A tryptophan just ahead of the Cys-Gly-Pro-Cys motif marks the site that this nanobody faces on its target, a thiol-disulfide isomerase or thioredoxin from Pseudomonadota. All structures and binding effects described here are computed, not measured.

Target sequence: MFRLLAALALIVSAHLASAAEPSADFTLASNKGDNLRLAEQRGDVIMLNFWASWCGPCRKEMPLLDELNARYAAAGFQVWGVNVDAERADAEKMLGKIPVDFPILFDSAGNVSKLYGIDAMPSSVFIDRDGNVRQIHRGYRDGDEAAYKKIIKELIRE

Starting nanobody: EVQLVESGGGVVQPGRSLRLSCAASGFAFEFFFMHWVRQAPGKGLEWIGNIYGDEYTNYNPSLKSLVTISRDDSTNTLYLQMNSLRAEDTAIYYCARPRFGLDLSERDLDSWGKGTLVTVSS

The predicted pose of the binder on its target:
């Protein structure tokens, strides 16, 4: 009798392990005073948004991202704006025109964007509470708000 | 599937101009940097420049006065305009969709066309 229960536990464990796609860890300087490290955010749902000051669609979605950050914060959702401008000053000029409350992290050397294989601008990476990548959204067009809200709601309920 | 097809190469006389095209398909072209790279006979790859959106261009400083990169997002087409061609401009010209990340080594370029040969000969 006890050997049959051990076999069921192993089967359940195998199913849980097959779904993982871990996010690559990193630490970047931020505009919030301290460096931010992704692996320290377990328990929260993280939307990484890769953006640049020269990117028109990036500027267009910034007010939406700020709204999503505020709306779902109590459920443990954060937006992290990963900036890829070579010069931080260019990012700061844009933020003066389109201020947001979510953290901006500076990937001026391009190491994190390379680590995440970013090939379109903007790109959004949705990371669940366990730190696994669940969705990557390339570009931004009007109407994409519905796709963002759908994945956010799914991940915060888990 | 991502496809990149260059065209417009051929034999041209020194001092002439030439316009190359790159037809792209299989991805949302408008959200990507597109690059031109060339390889002269017996030489390594030489980055020419890139473009994002309508007017955000970056050029190899040694080539900046000789080339212009443009694109048409309605036809998914990338262009390279070359002026005052010289014998040293003889090369295979490639378009590429590399990953974004400005510390690009040639090893990070992962979607390439087959190239188009330009021969500058008197």
């Amino acid at each position: 009798m006890f050997r049959l229960l051990a076999a069921l536990a192993l089967i359940v464990s195998a199913h849980l392990a097959s779904a993982a796609e871990p996010s690559a860890d990193f630490t970047l300087a931020s505009n919030k005073g301290d460096n931010l490290r992704l692996a320290e955010q377990r328990g929260d749902v993280i939307m990484l948004n890769f953006w640049a000051s020269w990117c028109g669609p990036c500027r267009k979605e910034m007010p939406l991202l700020d709204e999503l950050n505020a709306r779902y914060a109590a459920a443990g959702f954060q937006v992290w704006g990963v900036n890829v401008d070579a010069e931080r000053a260019d990012a700061e000029k844009m933020l003066g025109k389109i201020p947001v409350d979510f953290p901006i992290l500076f990937d001026s050397a391009g190491n994190v964007s390379k680590l995440y294989g970013i090939d379109a601008m903007p790109s959004s990476v949705f990371i669940d509470r366990d730190g696994n990548v669940r969705q990557i959204h390339r570009g931004y067009r009007d109407g994409d708000e519905a796709a963002y809200k759908k994945i956010i709601k799914e991940l915060i309920r888990e | 599937e991502v496809q990149l097809v260059e065209s417009g190469g051929g034999v041209v006389q020194p001092g002439r101009s030439l316009r190359l095209s790159c037809a792209a398909s299989g991805f949302a072209f408008e959200f990507f940097f597109m690059h031109w790279v060339r390889q002269a006979p017996g030489k390594g790859l030489e980055w020419i420049g890139n473009i994002y959106g309508d007017e955000y261009t970056n050029y190899n400083p040694s080539l900046k006065s000789l080339v212009t990169i443009s694109r048409d997002d309605s036809t998914n087409t990338l262009y390279l305009q070359m002026n005052s061609l010289r014998a040293e401009d003889t090369a295979i010209y490639y378009c590429a969709r590399p990953r974004f990340g400005l510390d690009l080594s040639e090893r990070d370029l992962d979607s390439w066309g087959k190239g188009t040969l330009v021969t500058v000969s008197s």

Numbering is sequential along each chain and follows no antibody scheme. Each variant is made from and compared with the reference, the best design so far, which is initially the starting nanobody.

F33V shortens a CDR1 phenylalanine that rests against target W54. Predicted affinity turns out far lower, and the edit is dropped. The variant has no reliable pose, suggesting that valine is too short to replace the ring against the indole.

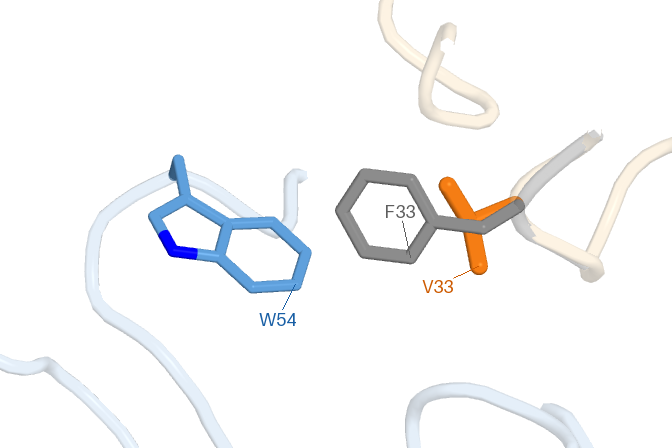
F33V beside target W54, with the variant laid onto the reference pose, the old side chain in gray, the new one in orange and the target in blue. In every panel, a dashed line is a polar contact in that particular model; some don't hold up in repeat predictions, and the text doesn't count them.

F31G removes a CDR1 ring that lies against target P57, G139, Y140 and R141, at a position whose backbone hydrogen-bonds to that of target M121. Modelled binding is sharply down, so F31 stays. No dependable complex emerges. Glycine probably both empties this patch and loosens the loop.

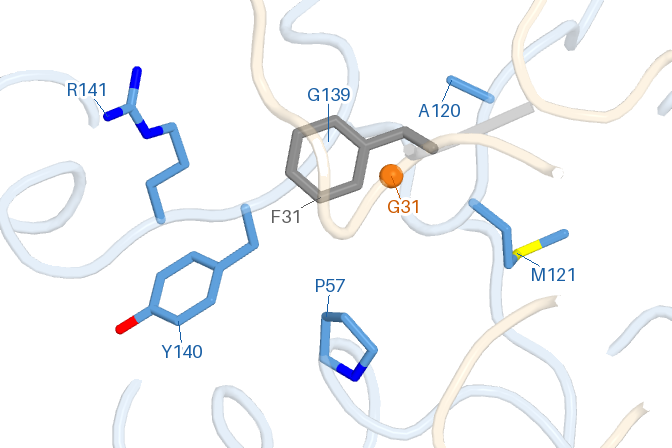
F31G with target P57, M121, G139, Y140 and R141.

F31M puts a flexible, nonpolar chain in place of the same ring, between target P57 and Y140. The interface is predicted to be much worse than that of the reference, which stands. The variant cannot be placed with confidence. Hydrophobicity alone seems insufficient without the flat, rigid shape of phenylalanine.

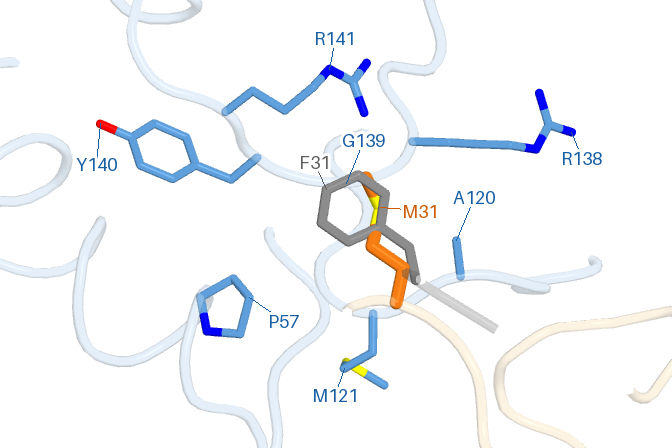
F31M with target P57, M121 and R138 through R141.

F33Y adds a hydroxyl to the CDR1 ring that meets target W54. The computed change in binding is a large decrease, and the edit is discarded. The pose is too uncertain to assign contacts, but the hydroxyl may lack room or a polar partner. Together with F33V, this suggests a close fit around phenylalanine.

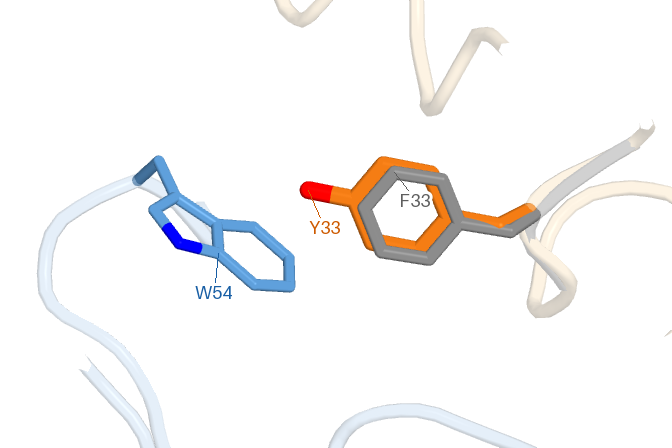
F33Y beside target W54, with the variant laid onto the reference pose.

Y56R replaces a CDR2 tyrosine that both leans on target W54 and hydrogen-bonds to it. Against the reference, the variant is expected to bind far more weakly and is set aside. It settles into no clear orientation. Arginine can stack on tryptophan, but here its charge and flexibility apparently make it a poor substitute.

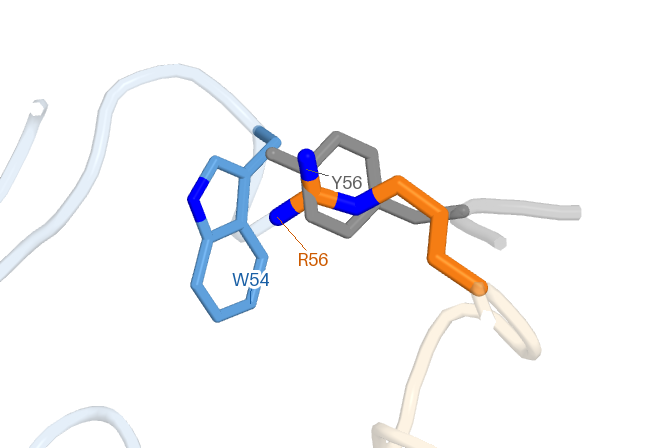
Y56R beside target W54.

F31R introduces a positive charge at the CDR1 position that contacts target P57 and G139 through R141. Predicted binding strength seems far below that of the reference, which is kept. There is no trustworthy pose. Repulsion from target R141 may contribute, though loss of the ring is the simplest explanation shared with glycine and methionine.

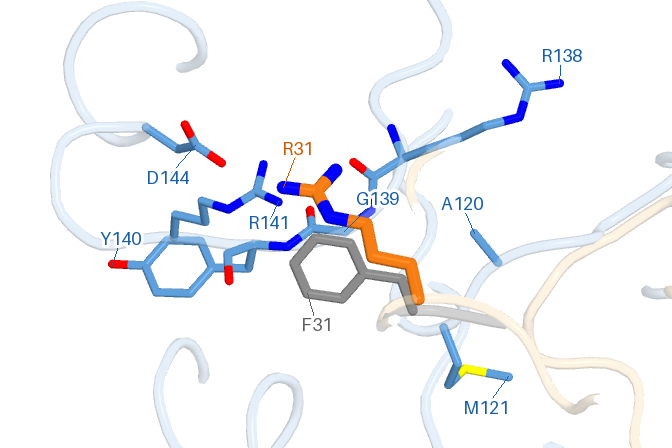
F31R laid onto the reference pose, with target M121, R138, Y140, R141 and D144.

Y56I exchanges the CDR2 tyrosine on target W54 for a branched aliphatic residue. Computed affinity comes out lower, and Y56 is retained. Again the placement is uncertain. The penalty is milder than with arginine, perhaps because nonpolar bulk partly substitutes for the ring.

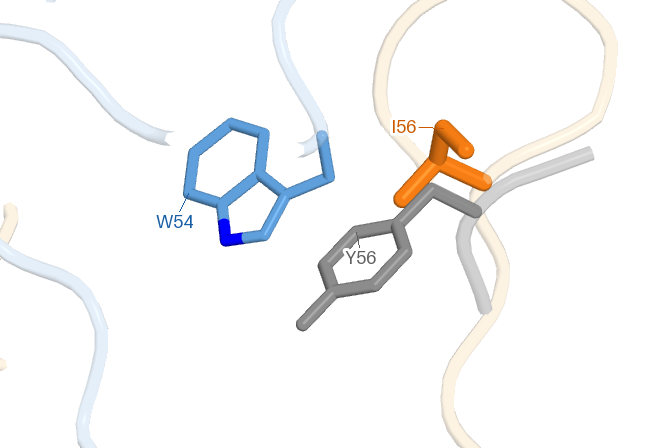
Y56I beside target W54.

G101L adds a side chain to a CDR3 position with no persistent target contact. Predicted binding is up by a wide margin, and this variant becomes the reference. Binder L101 nestles against target I118, D119 and M121 and forms a backbone hydrogen bond with I118, while binder F100 gains contact with target K114. The benefit probably comes from covering nonpolar surface and anchoring CDR3 to the target backbone.

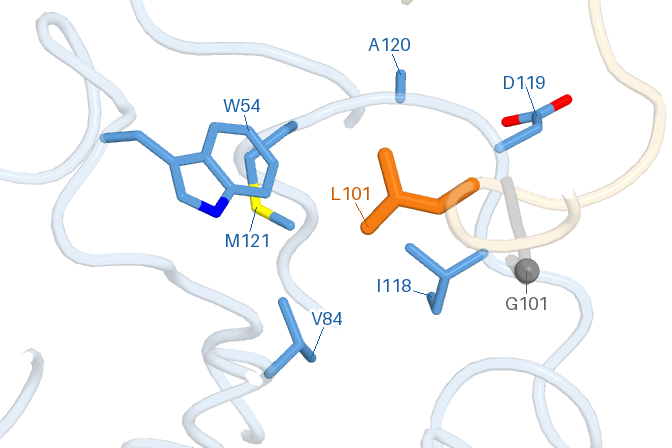
G101L with target I118, D119, A120 and M121, the earlier binder laid onto the new pose.

L102P changes the adjacent CDR3 leucine, which touches target V84. The modelled interface is about as good as that of the reference, so the edit is not adopted. Proline makes no lasting target contact. Either the V84 contact is worth little, or a stiffer loop offsets its loss.

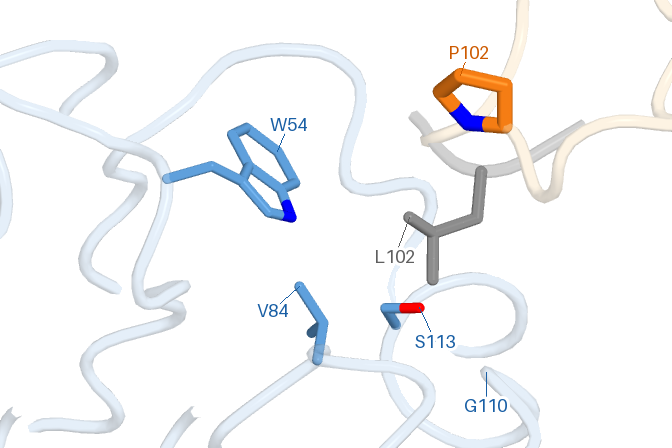
L102P with target W54, V84, G110 and S113.

T57I replaces a CDR2 threonine that has no regular partner on the target. The prediction is a large decrease in binding, and T57 stays. Isoleucine has no partner either, so the contacts do not explain the result. Threonine may help shape the loop carrying binder Y52 and Y56.

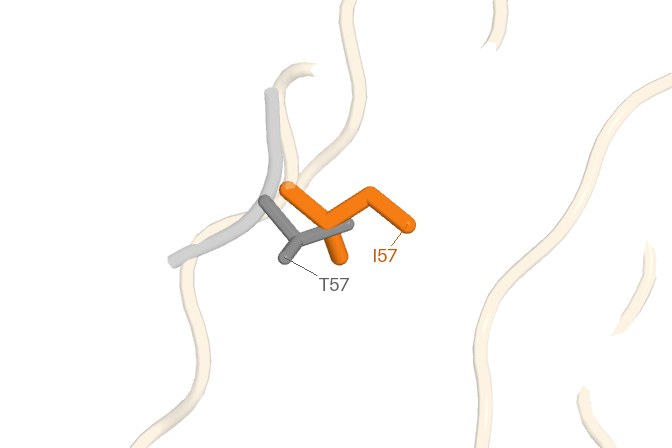
T57I, with no target residue close enough to be drawn.

D110G removes a negative charge from CDR3, at a position with no sustained target contact. The variant is predicted to bind more tightly and becomes the reference, now carrying G101L and D110G. The glycine does not engage the target, but binder R97 gains a salt bridge with target D119. Removing the carboxylate may free R97 or let the loop rearrange.

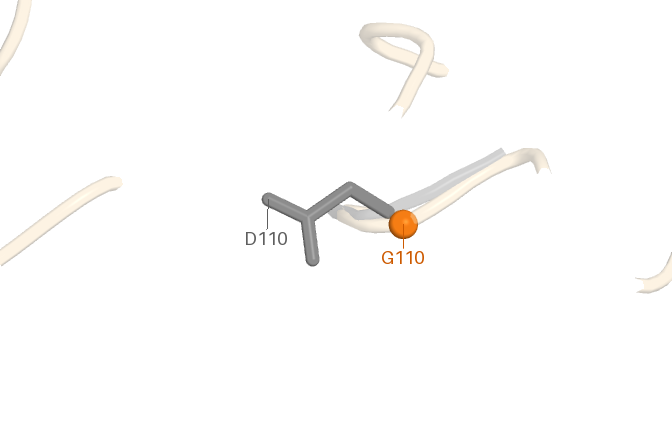
Binder D110G, with no target residue close enough to be drawn.

Y52V shrinks a CDR2 tyrosine that sits against target W54, C55 and M121 and hydrogen-bonds to the M121 backbone. Modelled binding appears much weaker, and the edit is rejected. No convincing pose is found. Valine presumably cannot span these residues, and it has no hydroxyl to offer.

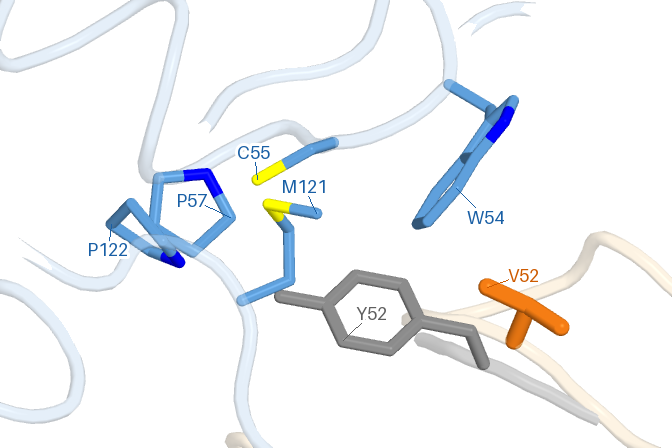
Y52V laid onto the reference pose, with target W54, C55, P57, M121 and P122.

P98G, L101G and L102P alter CDR3 together. In the reference, binder P98 only grazes target D119, binder L101 contacts target I118, D119 and M121, and binder L102 touches target V84. Predicted affinity turns out higher, and all three edits pass into the new reference.

Binder G98 still only brushes target D119, the restored G101 gives up the leucine's contacts, and P102 meets target G110. In CDR1, F32 now reaches target R138, and F33 gains packing and a backbone hydrogen bond with target D119. Binder R97 loses its salt bridge, and binder F100 leaves target K114 and G117. In this design F100 lies against target I118 and M121 and hydrogen-bonds to the I118 backbone, which may make the leucine dispensable. The new pattern of glycine and proline probably reshapes the loop, but no single edit can be credited, and L102P alone was neutral in an earlier background.

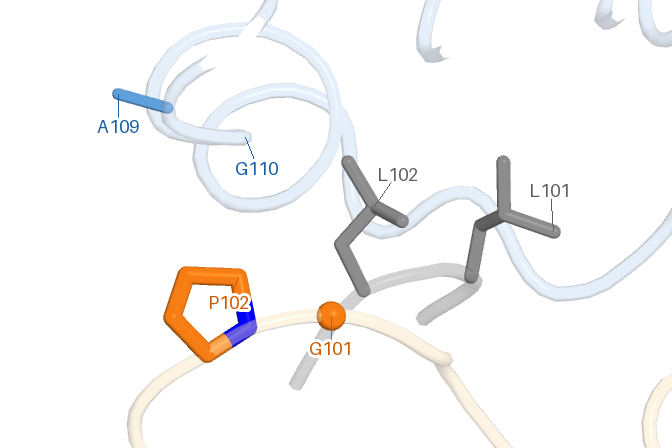
L101G and L102P with target A109 and G110, the earlier binder laid onto the new pose.

E30D, Y52I and R99W span all three CDRs. Binder E30 forms a salt bridge with target R141, binder Y52 contacts target W54, C55 and M121, and binder R99 lies along target G117, I118 and the like-charged K114. Computed binding is far down, and the reference stands.

Binder D30 loses the salt bridge, and I52 keeps only the contact with target W54. Binder W99 lies against target G110, S113 and K114, with a hydrogen bond to S113. Binder R97 and D108 gain salt bridges to target D119 and K114, respectively, while binder F100 loses its hold on target I118 and M121. Given Y52V, loss of the tyrosine is a plausible cause, although the three effects cannot be separated.

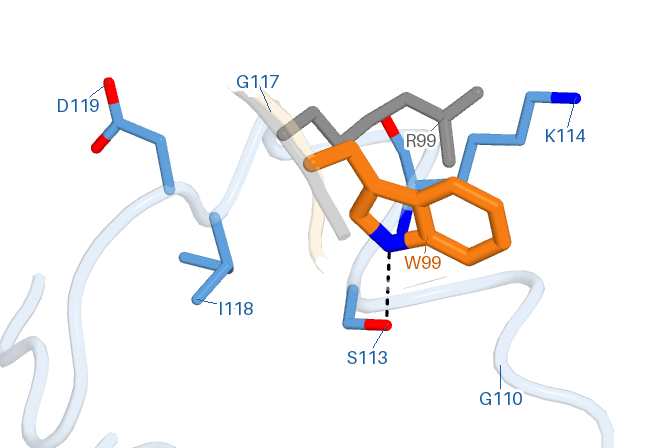
R99W with target G110, S113, K114, G117 and I118.

F32R replaces a CDR1 ring that contacts target D119, A120 and R138. The predicted interface is worse than that of the reference, so F32 remains. The arginine still touches A120 and forms both a salt bridge with D119 and a hydrogen bond to its backbone, but it approaches the positive R138. Binder F33 loses its backbone hydrogen bond to target D119, and binder R99 loses contact with target I118. Repulsion and these losses probably outweigh the new polar contacts.

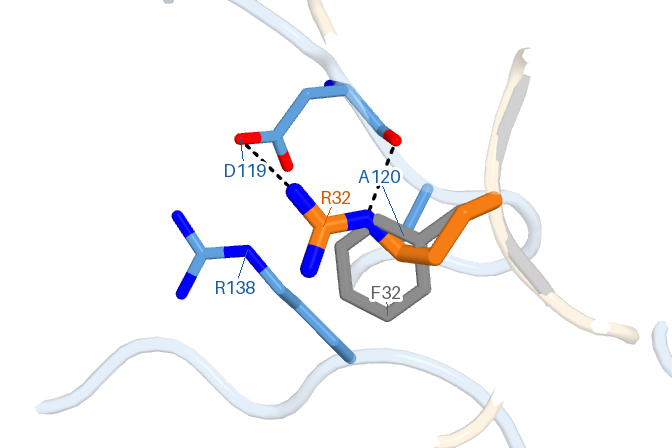
F32R with target D119, A120 and R138.

The best design overall differs from the start by P98G, L102P and D110G, with position 101 back at glycine. Its complex is modelled with confidence, and it is predicted to bind far better than the starting nanobody.

Final sequence: EVQLVESGGGVVQPGRSLRLSCAASGFAFEFFFMHWVRQAPGKGLEWIGNIYGDEYTNYNPSLKSLVTISRDDSTNTLYLQMNSLRAEDTAIYYCARGRFGPDLSERDLGSWGKGTLVTVSS

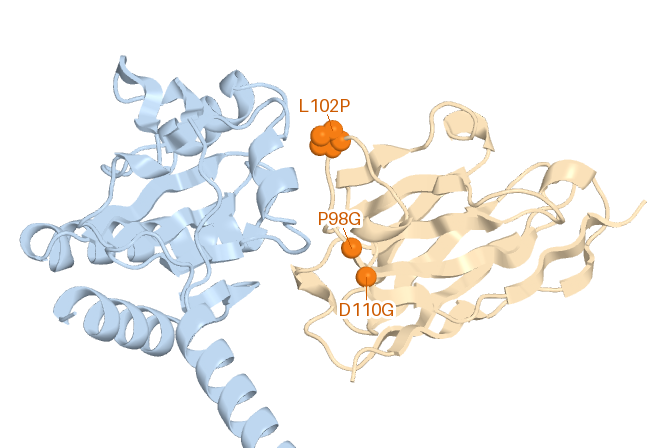
The final complex, with the target in pale blue, the binder in pale orange and the side chains that differ from the start as orange spheres.

Against this target, the predictions favor an aromatic core supported by hydrogen bonds to the target backbone. Binder F31 covers target P57 and G139 through R141, while binder F33, Y52 and Y56 gather around target W54. Phenylalanine is preferred at binder positions 31 to 33 and tyrosine at 52 and 56. In CDR3, the models favor a large nonpolar side chain on target I118 and M121, supplied by F100 in the best design, within a loop that has glycine at 98, 101 and 110 and proline at 102. Acidic binder residues E30 and D103 complement target R141 and K114.

The predictions argue against trading the CDR1 and CDR2 rings for small, aliphatic or charged side chains, adding a hydroxyl to binder F33, placing a positive charge beside target R138, or replacing binder T57 with isoleucine. New salt bridges do not appear to make up for lost ring packing and backbone hydrogen bonds.